Q: The target is U6 snRNA-associated Sm-like protein LSm3: MVDEVDQQQTTNTVEESLDLIRLSLDELIYVKMRNDQELRGRLHAYDERLNMILGDVEETVMTIETDEETYEEIYKYTKQNIPMLFVRGDGVVLVAPPLRVG

The starting binder is a nanobody: DVQLVESGGGLVQPGGSLRLSCAASGFTSGITTMGWFRQAPGKEREFIGSIVIDDDFTFYAVSEKGRFTISRDNSKNTLYLQMNSLRPEDTAVYYCAADQYRNGKYSGYWGQGTLVTVSS

Every structure and outcome here is a computed prediction, not a measurement.

The first mutant is p.Asp99Ile + p.Gly108Trp, numbering sequentially along each chain. In the binder's CDR3, Asp99 rests against target Met84 and Gly108 grazes target Pro83. Is the prediction beneficial, detrimental or neutral?

A: Detrimental, so the starting design remains the current lead. The mutant cannot be placed reliably on the target. Added bulk may be responsible, but neither mutation can be singled out.

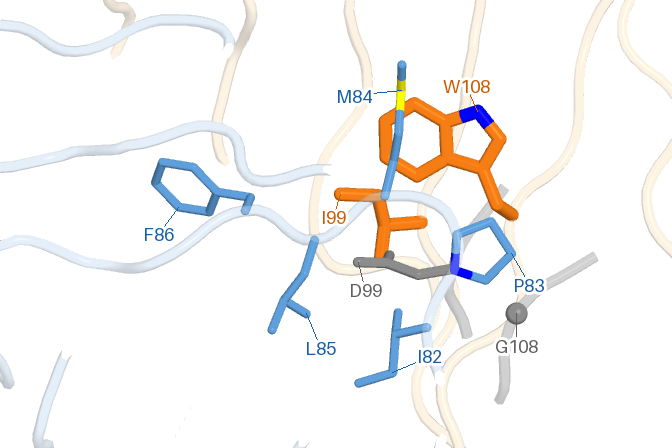
The p.Asp99Ile + p.Gly108Trp sites near target Pro83 and Met84, with old side chains gray, new ones orange and target residues blue. Only one of the repeated predictions is pictured each time, with dashes for its possible hydrogen bonds; only those that persist from model to model count as bonds in the text.

Q: In p.Tyr106Ser, the binder gives up a CDR3 ring that lies against target Ile82 and Leu85. Is it predicted to bind more strongly than the current lead, or more weakly?

A: Neither; predicted binding is about equal, and Tyr106 stays. Serine only brushes target Gln80, Ile82 and Leu85, suggesting that the ring's packing contributes little in this design.

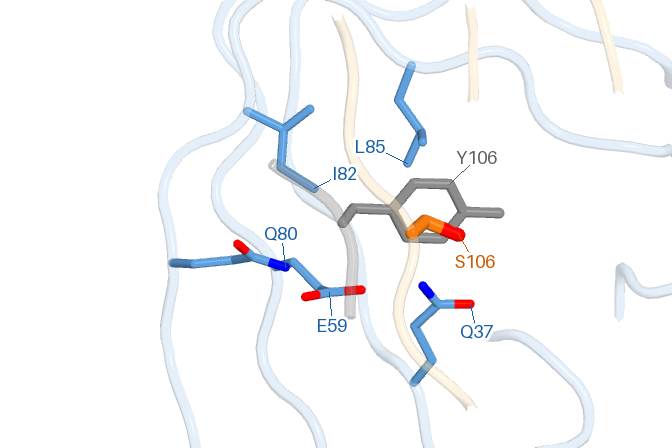
The p.Tyr106Ser site beside target Gln80, Ile82 and Leu85.

Q: Say we introduce p.Ala97Arg + p.Asp99Phe, replacing two CDR3 residues that contact target Met84. Gain, loss or no real change in predicted binding?

A: A large loss, with no dependable binding pose. Two much larger side chains probably crowd the methionine, and the arginine may also bury a charge.

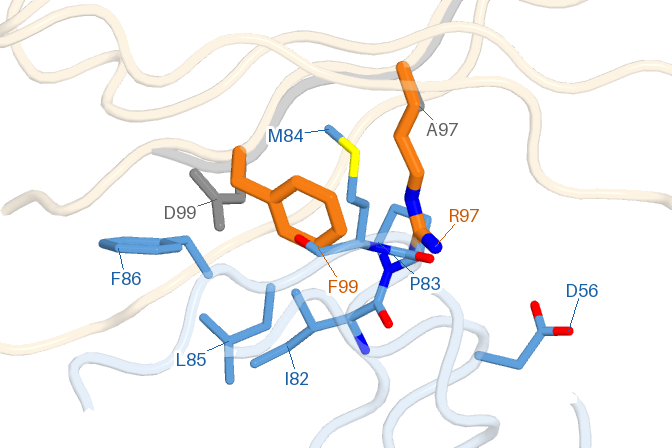
The p.Ala97Arg + p.Asp99Phe mutant laid onto the earlier design's pose, near target Pro83, Met84 and Leu85.

Q: How would you label p.Asp99Arg + p.Gly108Leu, again at the binder positions touching target Met84 and Pro83?

A: Strongly detrimental in the prediction. Its placement is too uncertain to read contacts from, though excess size or the reversed charge could be the cause.

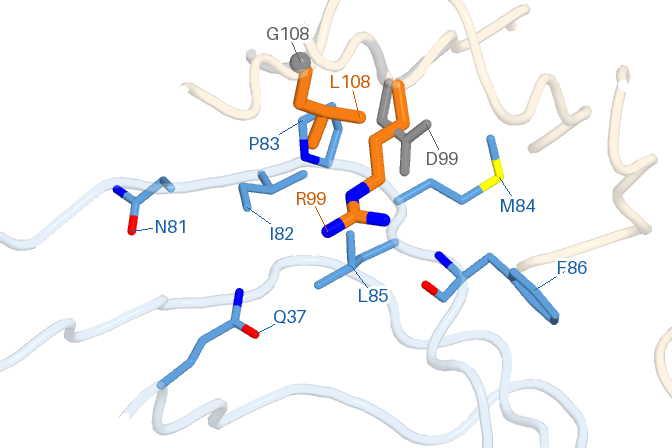
The p.Asp99Arg + p.Gly108Leu mutant superimposed on the earlier design's pose, near target Ile82, Pro83 and Met84.

Q: Take p.Asp99Arg alone, changing only the aspartate against target Met84. A stronger predicted binder, or a weaker one?

A: A much weaker one is predicted, again without a reliable pose. Arginine does harm even with binder Gly108 intact, perhaps because a long, positive side chain fits poorly beside this hydrophobic stretch of target strand.

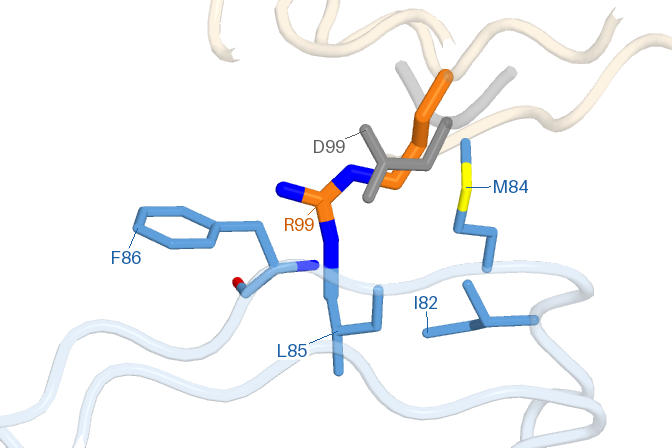
The p.Asp99Arg site with target Ile82, Met84, Leu85 and Phe86.

Q: Suppose p.Asp99Tyr puts an uncharged ring in that same spot by target Met84. Gain, loss or no real change?

A: A predicted loss, and the docking remains uncertain. Positive charge cannot explain this one, so limited room at binder position 99 seems a likely common factor.

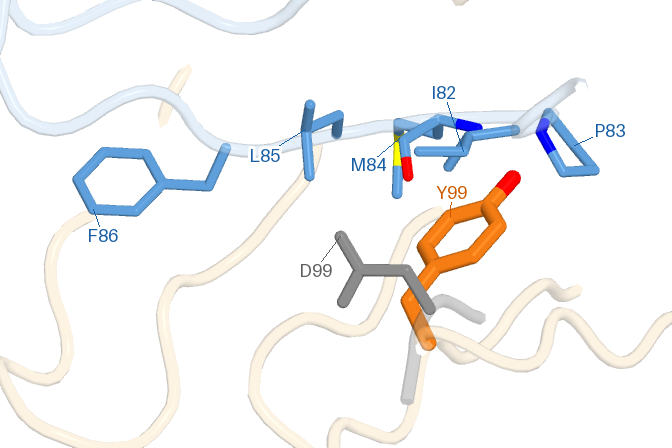
The p.Asp99Tyr site along the target stretch from Ile82 to Phe86.

Q: Next is p.Thr33Ser + p.Phe59Arg. Thr33 in CDR1 contacts target Phe86, while Phe59 in CDR2 sits against target Ala45, Tyr46, Asn51 and Ile53. Beneficial, detrimental or neutral?

A: Detrimental, by prediction, and no trustworthy pose emerges. Losing a methyl group and an aromatic ring plausibly costs hydrophobic packing, although the two effects cannot be separated.

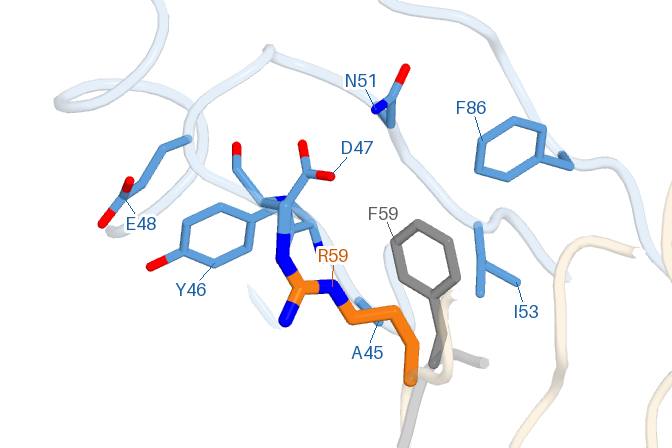
The p.Phe59Arg site among target Ala45, Tyr46, Asn51 and Ile53.

Q: In p.Thr33Ile + p.Phe57Arg, the threonine against target Phe86 changes along with CDR2 Phe57, which lightly touches target Asp47. Stronger or weaker?

A: A stronger predicted binder, and both mutations enter the current lead. Binder Ile33 reaches target Ile53 and Met84 as well as Phe86, while binder Arg57 forms a salt bridge with target Asp47. Fuller coverage of the hydrophobic patch, the charge pairing or both could account for the gain.

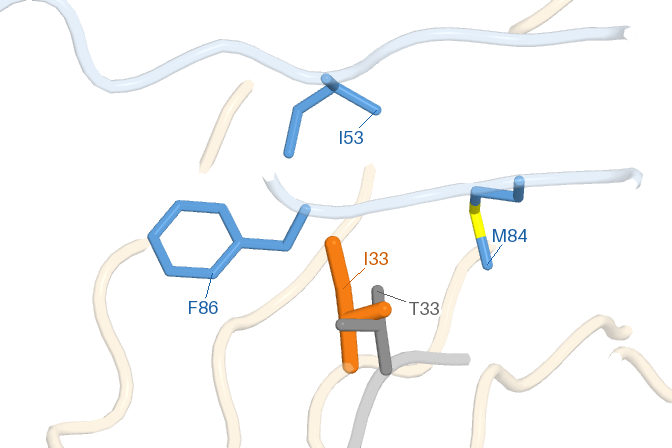
The p.Thr33Ile site facing target Ile53, Met84 and Phe86.

Q: Say we add p.Asp54Glu, at a CDR2 aspartate with no consistent target contact. Gain, loss or no real change?

A: A predicted gain, and it is carried forward. Binder Glu54 makes a salt bridge with Arg88 in a target loop. The charge is unchanged, so the extra methylene probably supplies the reach that aspartate lacks.

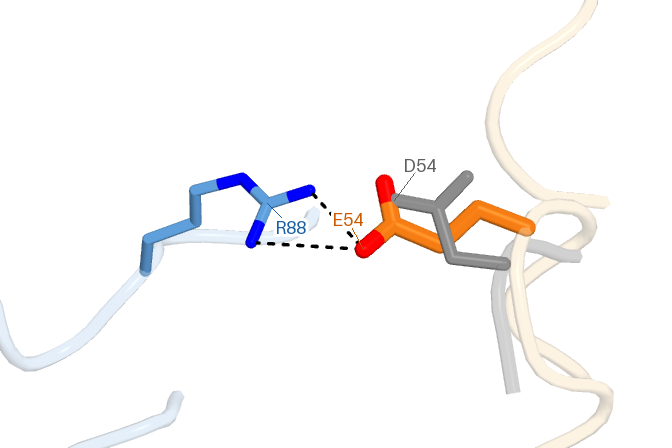
The p.Asp54Glu site with target Arg88.

Q: Consider p.Arg57Leu + p.Phe59Gly. In the current lead, binder Arg57 now only skims target Asp47, Asn51 and Phe86, while binder Phe59 nestles among target Ala45, Tyr46, Asp47, Asn51, Ile53 and Phe86. Which label fits?

A: Strongly detrimental to predicted binding. Leu57 makes glancing contact with target Arg49, Asn51 and Phe86, and Gly59 has no lasting contact. Removing the ring is the likelier cause, though this pair does not isolate it.

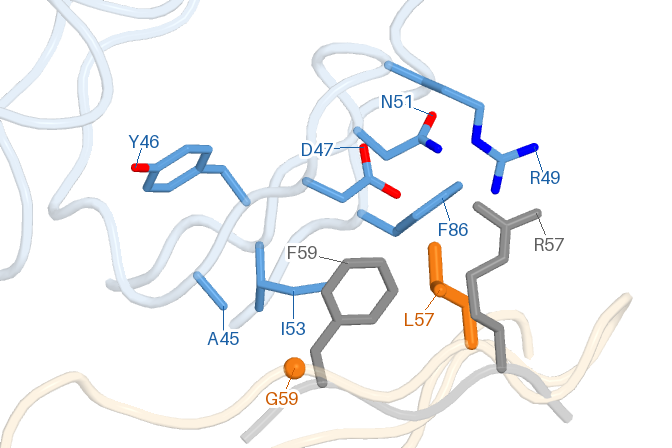
The p.Arg57Leu + p.Phe59Gly sites near target Asp47, Arg49, Asn51, Ile53 and Phe86.

Q: With p.Gly35Arg, the binder changes a CDR1 glycine that just reaches target Met84. Stronger or weaker?

A: Far weaker in the prediction, with no credible pose. Glycine probably leaves space for the target to approach, which a long, charged side chain would occupy.

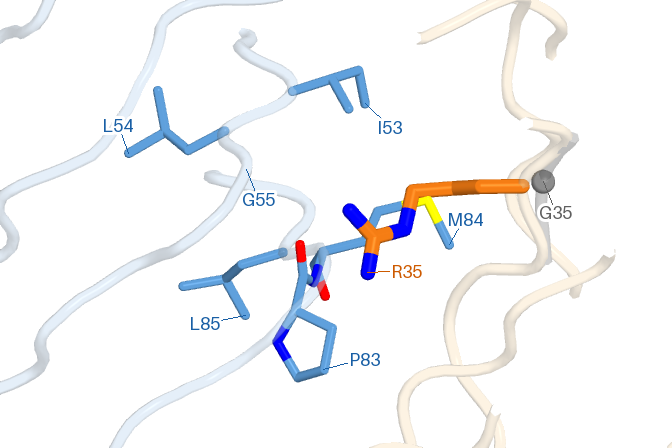
The p.Gly35Arg mutant laid onto the earlier design's pose, near target Ile53, Pro83 and Met84.

Q: Suppose p.Phe59Lys alone replaces the binder ring lying across target Tyr46, Ile53, Phe86 and their neighbors. Gain, loss or no real change?

A: A large predicted loss, and the binder has no well-defined placement. Lysine could in principle pair with target Asp47, but it appears a poor substitute for a broad, nonpolar ring.

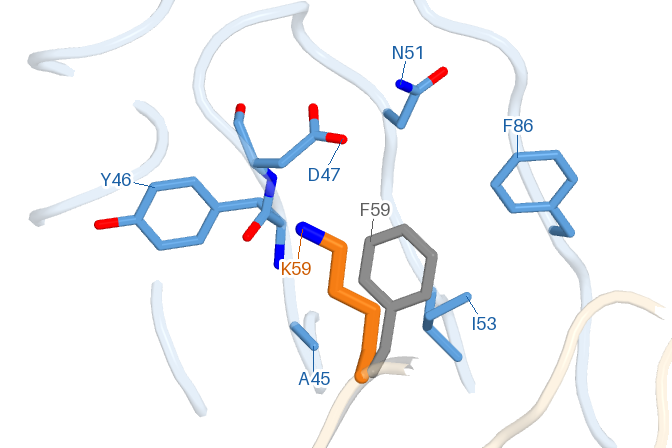
The p.Phe59Lys mutant superimposed on the earlier design's pose, beside target Tyr46, Asp47, Ile53 and Phe86.

Q: In p.Phe59Met + p.Gly108Asn, that same ring changes together with the binder glycine grazing target Pro83. Beneficial, detrimental or neutral?

A: The prediction is detrimental. Met59 keeps target Ala45, Tyr46, Ile53 and Phe86 and adds Met52, but no longer presses on Asp47 or Asn51. Asn108 settles against target Pro83. A flexible chain may fit less well than the ring, yet either mutation could be responsible.

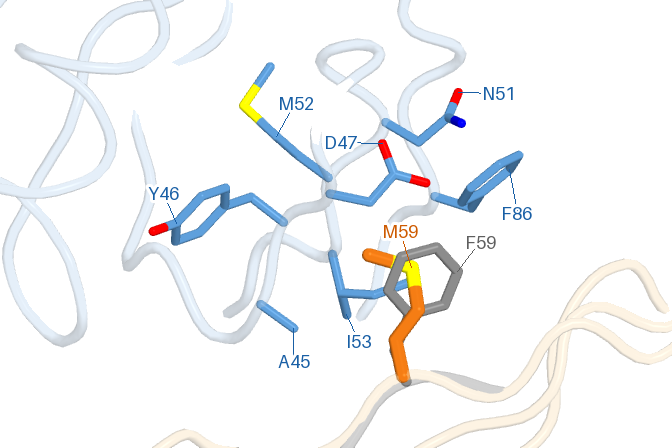
The p.Phe59Met site among target Ala45, Tyr46, Met52, Ile53 and Phe86.

Q: And p.Gly108Asn by itself, at the glycine next to target Pro83: stronger or weaker?

A: A weaker predicted binder. Asn108 leans on Pro83, but the binder's framework Trp110 loses its own contact with that proline. A side chain here seems to displace a better partner, so the previous loss cannot simply be assigned to methionine.

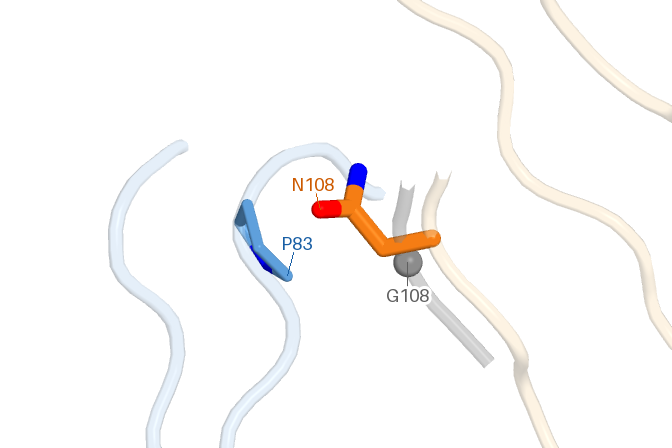
The p.Gly108Asn site beside target Pro83.

Q: Say we introduce p.Asp99Thr. In the current lead, Asp99 has only faint contact with target Ile82, Met84 and Leu85. Gain, loss or no real change?

A: A predicted gain, and Thr99 joins the current lead. It hydrogen-bonds to the backbone of target Met84, and binder Tyr106 gains a backbone hydrogen bond with target Gln80. A compact, neutral side chain with a hydroxyl probably suits this strand, where arginine and tyrosine seem too large and aspartate's carboxylate cannot donate a hydrogen bond.

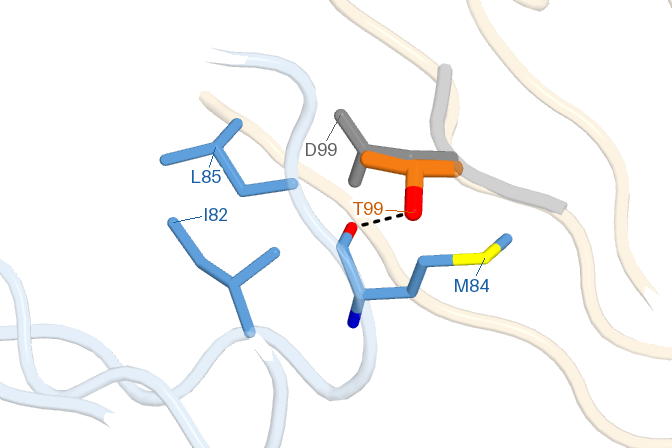
The p.Asp99Thr site with target Ile82, Met84 and Leu85.

Q: Which label goes to p.Phe59His? The binder's phenylalanine still covers target Ala45, Tyr46, Asp47, Asn51, Ile53 and Phe86.

A: Strongly detrimental, as modelled. His59 hydrogen-bonds to target Asp47 but lies against only that residue and Ile53, and binder Ile33 loses its contact with target Ile53. The new bond apparently cannot repay the packing lost with a smaller, more polar ring.

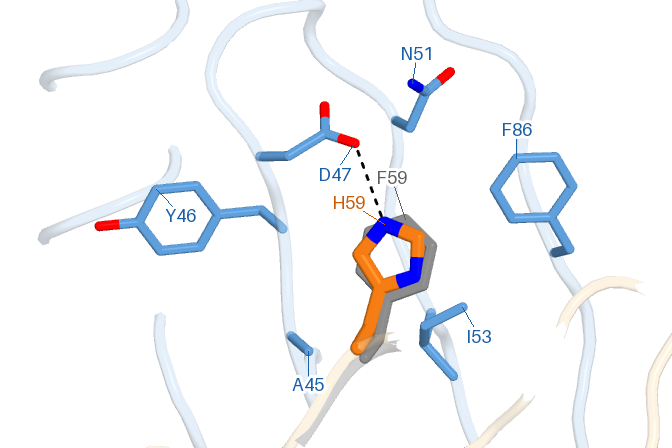
The p.Phe59His site near target Tyr46, Asp47, Ile53 and Phe86.

Q: In p.Gly30Asp, the mutation falls on a CDR1 glycine without any persistent target contact. Stronger or weaker?

A: Neither; predicted binding is about the same, and the current lead keeps Gly30. Aspartate also stays clear of the target, which probably explains the indifference.

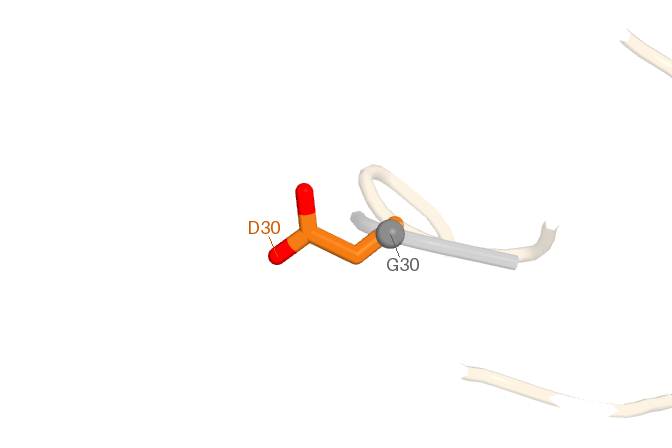
The p.Gly30Asp site, with no target residue close enough to be drawn.

Q: Which design ranks best overall?

A: The one carrying p.Thr33Ile + p.Asp54Glu + p.Phe57Arg + p.Asp99Thr. It ranks far above the start in predicted binding, with moderate confidence in its modelled interface.

Its sequence is: DVQLVESGGGLVQPGGSLRLSCAASGFTSGITIMGWFRQAPGKEREFIGSIVIEDDRTFYAVSEKGRFTISRDNSKNTLYLQMNSLRPEDTAVYYCAATQYRNGKYSGYWGQGTLVTVSS

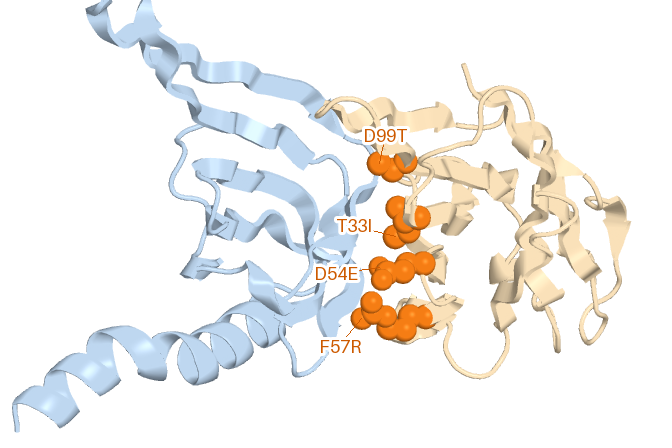
The whole final complex, with the target pale blue, the binder pale orange and side chains that differ from the start as orange spheres.

Q: What does this target want from a binder?

A: The predictions favor hydrophobic coverage of the target strands around Ile53, Met84 and Phe86. Binder Ile33 spans that patch, and Phe59 extends the coverage toward target Ala45 and Tyr46. Every mutant replacing that phenylalanine fares worse. Binder Phe37, Phe47, Val52 and Val62 add surrounding contacts, though their importance is untested.

Polar groups are favored where their length fits: a small hydroxyl-bearing residue at binder position 99 for the backbone of target Met84, and glutamate at 54 to reach target Arg88. Binder Arg57 is less certain, since its gain comes paired with Ile33, its salt bridge does not persist, and it ends up near the like charge of target Arg88.

The predictions disfavor charged or polar replacements at binder position 59, large side chains at 99, and arginine at 35 or possibly 97. They favor keeping glycine at 108, which appears to leave target Pro83 available to binder Trp110. Binder positions 30 and 106 look more forgiving, on the evidence of one substitution each.